How does a small protein hold on to a surface that mixes oily side chains with charged ones? The site considered here, on the flagellar transcriptional regulator FlhD from Methylocaldum, poses that problem: its helices and loops set valine, isoleucine and proline among aspartate, lysine and arginine. A binder has to cover the nonpolar groups while leaving the charges either a partner or access to water.

The target sequence is: METDNTDIYEMNLGYLIKAREMVMSGRPHQAMVKLGLTPDAVRLLPAIPIRRLQTIAQRDMLCFAPRFAPGCWREILMGGSKLSDEDSARRLILLVGGGSNGVPARQ

The starting design, a 70-residue minibinder that meets the target with two helices, is: SLYMDDEIARVFRIINIAERLLETNIKIAKEEIAGGQGEKRKDLRAYQSALKGVREVKRSFLEIVRRKQQ

Every structure and every verdict on binding below comes from computation, and none from measurement. Each variant is built on the current lead, at first the starting design, and compared with it.

We begin in the binder's first helix, where Ala18 rests against the target's Ala89 and Ile93. What would you expect Ala18Tyr to do to the strength of binding, if anything? It probably weakens it, according to the prediction. The variant has no reliable bound structure, so its contacts cannot be read. A reasonable inference is that an aromatic ring does not fit where a methyl group meets the target's helix.

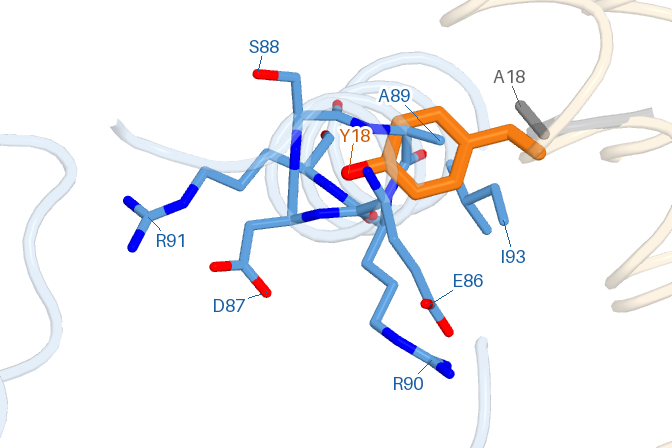
Ala18Tyr, overlaid on the lead's pose near the target's Ala89 and Ile93, with the old side chain gray, the new one orange and target residues blue. Only one of the repeated predictions is pictured each time, with dashes for its possible hydrogen bonds; the text goes by what most predictions agree on, which may be fewer bonds.

Ala18Leu offers the same target residues, Ala89 and Ile93, an aliphatic side chain. Would this variant be expected to bind less well than the current lead? Yes, weaker binding is predicted. Again no dependable pose emerges. Leucine matches the oily character of the patch, so size is the likelier difficulty.

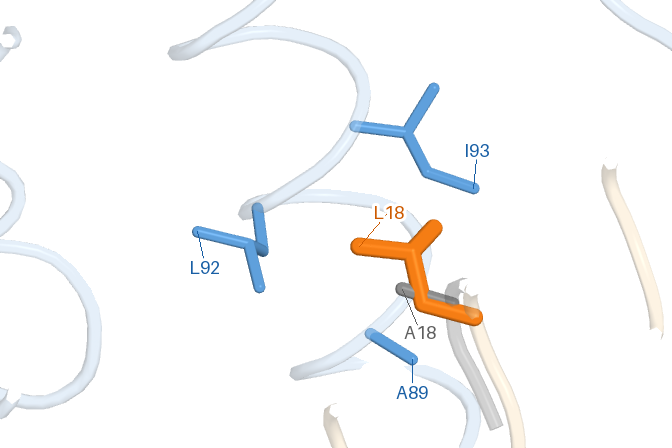
Ala18Leu, overlaid on the lead's pose, with the target's Ala89, Leu92 and Ile93.

One helical turn away, the binder's Ile14 nestles among the target's Val33, Asp85, Ser88 and Ala89. Does Ile14Tyr make the modelled binder stick better? No, it is predicted to make binding worse. The model cannot place this variant with confidence. The niche presumably suits a compact side chain better than a long ring tipped with a hydroxyl.

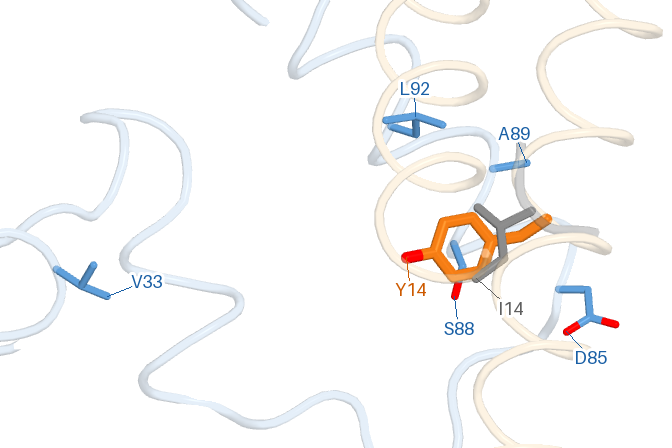
Ile14Tyr beside the target's Val33, Asp85, Ser88 and Ala89.

In the binder's second helix, Gly53 only grazes the target's Val96. Is the Gly53Lys variant expected to bind less well than the current lead? No, it is predicted to bind better, and it becomes the lead. Lys53 lies against Val96, probably using its hydrocarbon stem to cover a surface that glycine leaves bare; lysine also favors a helix more than glycine does. Elsewhere, the binder's Val11 gains contact with the target's His29 as Val57 stops packing there. New hydrogen bonds join the backbone of binder Phe61 to His29, and binder Lys68 to the backbone of target Gly26.

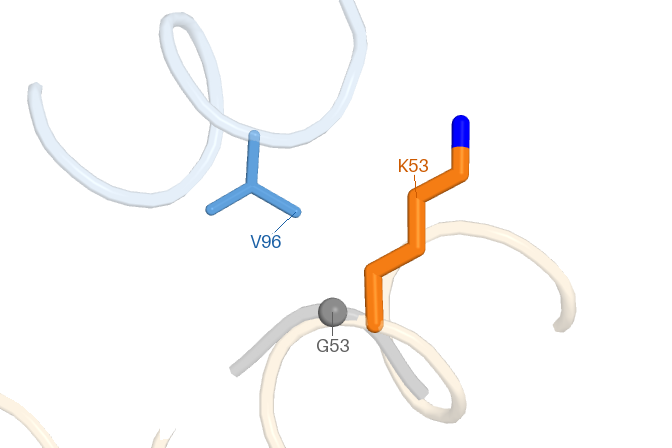
Gly53Lys next to the target's Val96.

Ile14Met returns to the binder isoleucine held among the target's Val33, Asp85, Ser88 and Ala89. What should this mutation do to binding? The prediction is that it weakens it greatly, and no trustworthy pose remains. Since both methionine and tyrosine lose ground here, the niche seems to call for isoleucine's short, branched shape as well as its hydrophobicity.

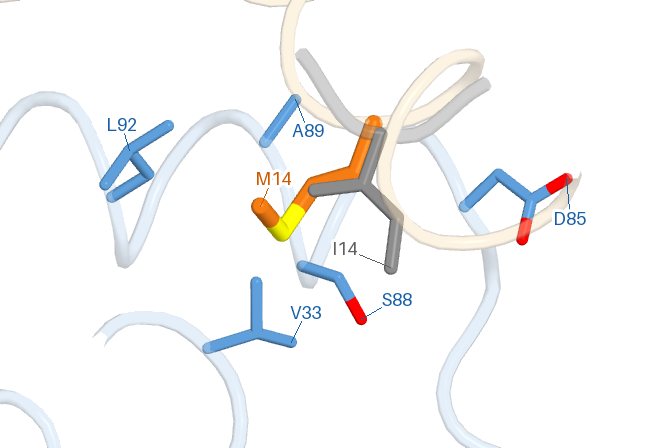
Ile14Met with the target's Val33, Asp85, Ser88, Ala89 and Leu92.

Lys53Val replaces the binder lysine that leans on the target's Val96. Would weaker binding be expected? Yes, much weaker binding is predicted, with no convincing bound arrangement. Lost contact alone is an unlikely explanation, because the starting design manages with glycine. Valine branches close to the backbone and may crowd a space that glycine leaves empty and flexible lysine can thread through.

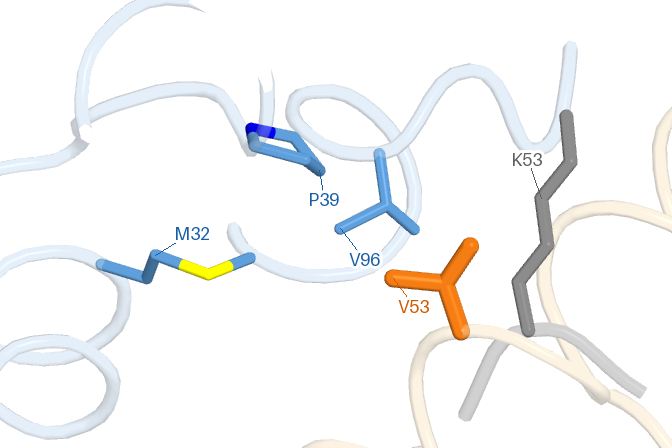
Lys53Val near the target's Met32, Pro39 and Val96.

The binder's Asp43, in the second helix, touches Pro104 in a target loop. Does Asp43Ser improve the computed hold? No, predicted binding stays roughly where it was, and the lead is unchanged. Ser43 has no consistent contact with the target, which suggests that the aspartate's touch on Pro104 contributes little.

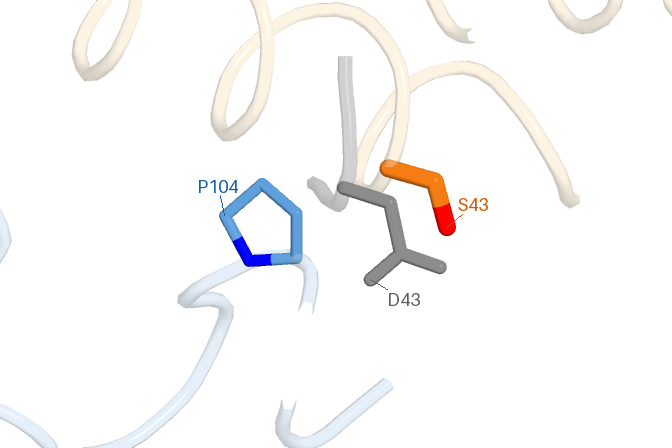
Asp43Ser and the target's Pro104.

Ala18Val/Leu21Glu alters neighbors on the binder's first helix: Ala18 meets the target's Ala89 and Ile93, and Leu21 also meets Ile93. Is this variant predicted to bind less well than the current lead? Yes, far less well in the prediction. With no reliable pose and two simultaneous mutations, the blame cannot be assigned. Valine may overfill position 18, glutamate may put a charge against nonpolar Ile93, or both.

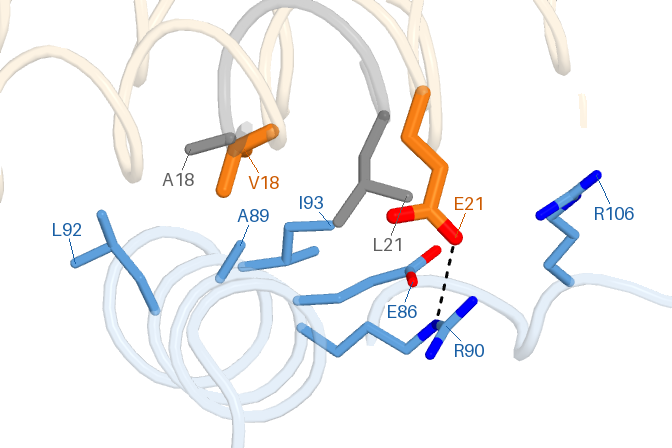
Ala18Val/Leu21Glu among the target's Glu86, Ala89, Arg90, Leu92 and Ile93.

Leu21Val/Asp43Ala shortens the binder side chains that touch the target's Ile93 and Pro104, respectively. What would you expect of its binding? It is probably weaker, by the computed comparison. Val21 still reaches Ile93 and Ala43 still reaches Pro104, so the contacts do not explain the loss. Given that serine is tolerated at 43, poorer coverage by Val21 is plausible, though neither mutation is tested alone.

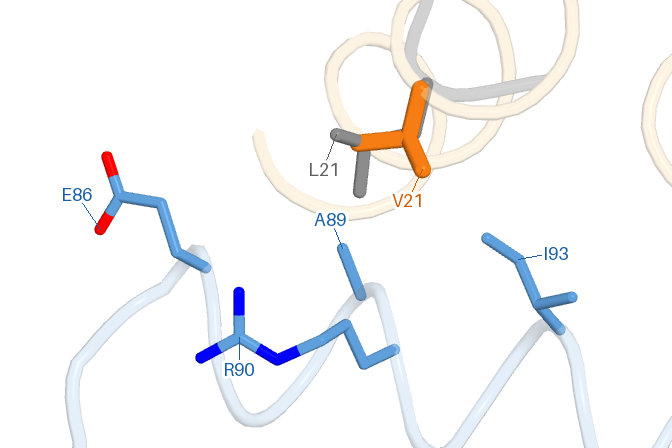
Leu21Val from this variant, with the target's Glu86, Ala89, Arg90 and Ile93.

Near the end of the second helix, the binder's Lys68 lies against the target's Gly26 and donates a hydrogen bond to its backbone. Would Lys68Arg be expected to bind less well? No, comparable binding is predicted, and lysine stays. Arg68 hydrogen-bonds to the backbone of the target's Ser25 and Gly26, but also approaches the positive Arg27. Added bonding and charge repulsion may cancel.

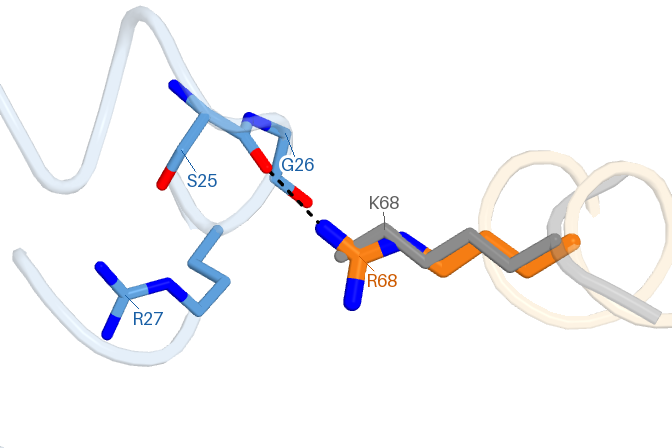
Lys68Arg by the target's Ser25, Gly26 and Arg27.

The binder's Arg10 forms a salt bridge with the target's Asp85, while its Phe61 presses on His29 and hydrogen-bonds to it through the backbone. Is Arg10Lys/Phe61Met predicted to make the binder stick better? No, modelled binding is about the same, so the lead stands. Lys10 has no steady partner, and Met61 keeps the packing on His29 without the hydrogen bond. The binder's Leu22 and Asn25 pick up the target's Pro104, while Asp43 leaves it and Leu21 leaves Ile93. The interface seems able to trade these contacts for one another.

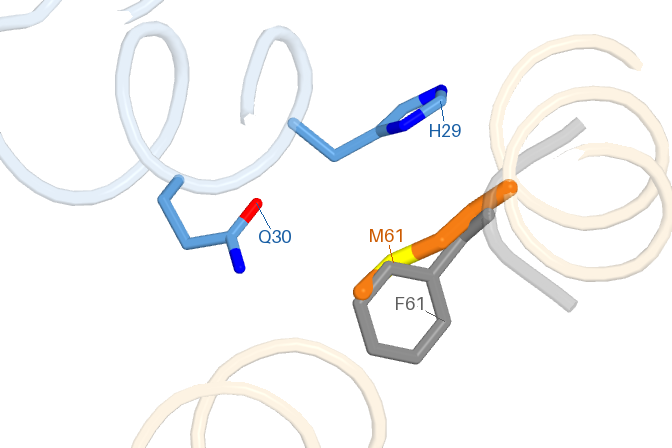
Phe61Met from this variant, with the target's His29 and Gln30.

Asp43Leu puts a hydrophobic side chain where the binder's aspartate meets the target's Pro104. Is it expected to bind less well than the current lead? No, just about as well in the prediction, and aspartate is retained. Leu43 contacts Pro104, and a backbone hydrogen bond from binder Val57 to target His29 disappears. With aspartate, serine and leucine performing alike, position 43 appears to be peripheral.

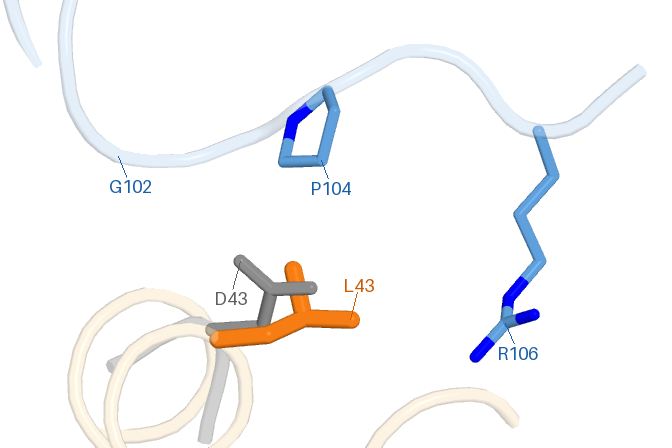
Asp43Leu near the target's Gly102, Pro104 and Arg106.

Farther along the second helix, the binder's Ile64 sits against the target's Pro28. What would you expect Ile64Asn to do? It probably strengthens binding, the prediction says, and this variant takes over as lead. Asn64 lies against the target's His29 instead, and the backbone hydrogen bond from binder Val57 to His29 is lost. These contacts do not clearly explain the gain, but a small amide may suit this edge of histidine and exposed backbone better than isoleucine does.

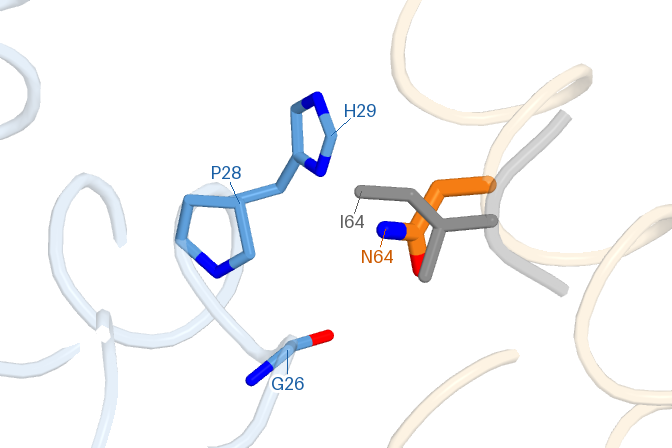
Ile64Asn with the target's Gly26, Pro28 and His29.

Gly35, at the end of the binder's first helix, makes no lasting contact with the target. Would Gly35Asn be expected to weaken binding? No, similar binding is predicted, and the mutation is not kept. Asn35 also stays clear of the target, so it presumably has little to gain or disturb.

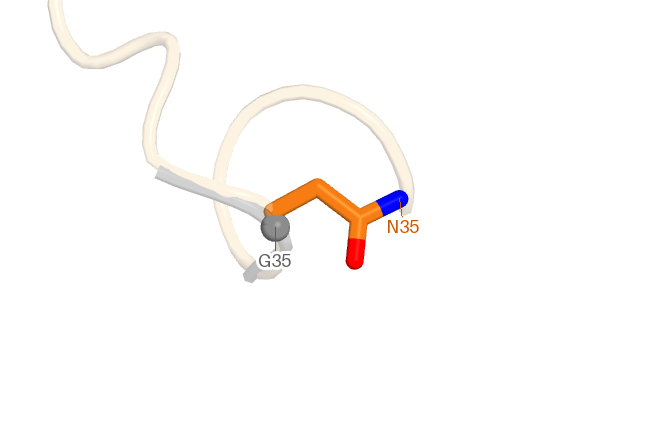
Gly35Asn, with no target residue near enough to be drawn.

Ala18Lys places a long, flexible side chain where the binder's alanine meets the target's Ala89 and Ile93. Does it make the modelled binder stick better? No, it is predicted to make binding far worse, and no credible pose is found. Like tyrosine and leucine, lysine is probably too large, and it may add the cost of burying a charge.

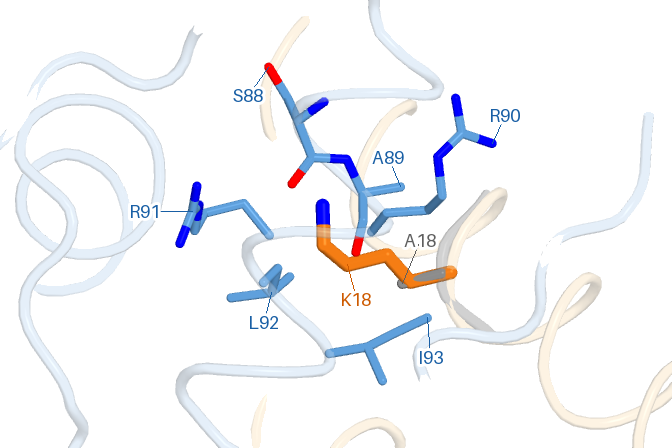
Ala18Lys, overlaid on the lead's pose, with target residues including Ala89, Arg90 and Ile93.

Asn64Phe/Lys68Trp replaces the binder's contact with target His29 and its hydrogen-bond donor to the Gly26 backbone. Is this variant expected to bind less well than the current lead? Yes, its computed binding is much weaker. Neither aromatic side chain finds a stable contact, and the binder's Val11 loses the target's His29, Gln30 and Val33. The binder appears to shift, perhaps because this polar edge cannot accommodate the rings, although their separate effects are unknown.

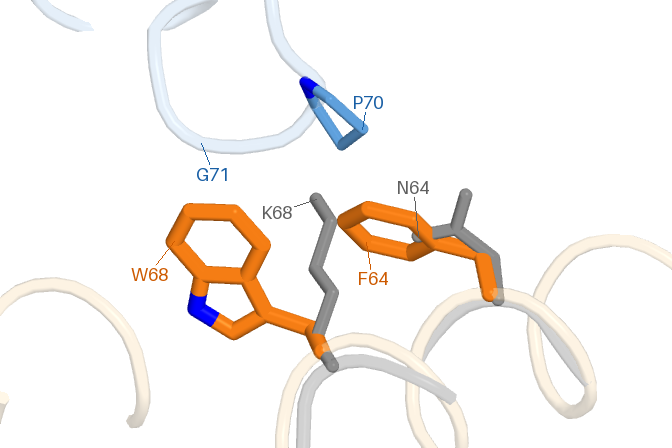
Asn64Phe/Lys68Trp, with the earlier binder overlaid on the new pose and the target's Pro70 and Gly71 drawn.

Ile8Glu/Ile28Glu changes two residues of the binder's first helix: Ile8 just brushes the target's Gln30, and Ile28 just brushes Arg106. What would you expect this to do to binding? It probably strengthens it, by prediction, and the variant becomes the lead. Glu8 remains marginal to Gln30, whereas Glu28 forms a salt bridge with Arg106. The binder's Glu7 also gains a salt bridge to the target's Arg27, Leu21 reaches Arg90, and Tyr47 settles against Arg106. Better charge matching is a likely cause, but neither glutamate can be credited alone.

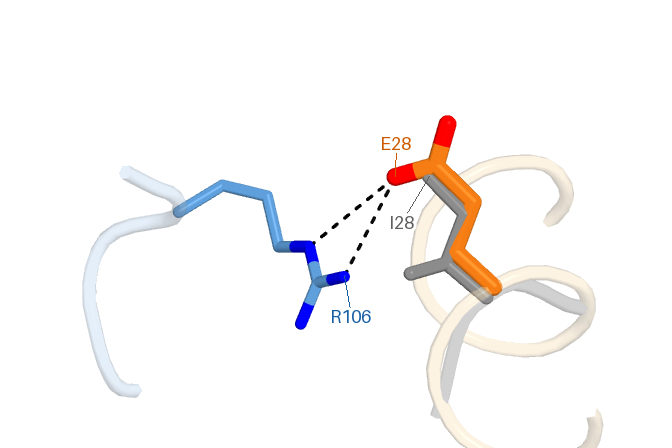
Ile28Glu from this variant, facing the target's Arg106.

This last lead is the best design overall, carrying Ile8Glu/Ile28Glu/Gly53Lys/Ile64Asn. It is predicted to bind far better than the starting design, and its interface is modelled with confidence.

Its sequence is: SLYMDDEEARVFRIINIAERLLETNIKEAKEEIAGGQGEKRKDLRAYQSALKKVREVKRSFLENVRRKQQ

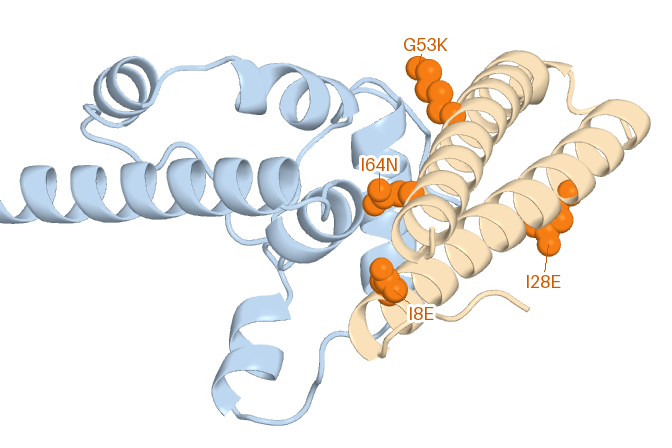
The final complex, with the target pale blue, the binder pale orange and the side chains that differ from the start as orange spheres.

What, then, does this target want? The predictions favor a closely fitted nonpolar center on the binder's first helix: branched Ile14 against the target's Val33, Ser88 and Ala89, tiny Ala18 against Ala89 and Ile93, and probably a full-length leucine at 21 over Ile93. The binder's Val11, Ile17, Leu22 and Tyr47 extend the packing, though they are never varied. On the second helix, position 53 does best with a long, flexible side chain that reaches the target's Val96.

Around that center, the predictions favor polar partners. In the final model, the binder's Glu28 and Glu32 pair with the target's Arg106, Glu7 with Arg27 and Lys34, and Arg10 and Arg13 with Asp85. The binder's Asn64 and Lys68 hydrogen-bond to the Gly26 backbone, with arginine serving equally well at 68, while Ser60 and Phe61 engage the target's His29. Binder positions 35 and 43 seem to offer some freedom. The choices the predictions disfavor are enlarging Ala18, exchanging Ile14 for tyrosine or methionine, putting valine at 53, and placing bulky aromatic rings at 64 and 68 together.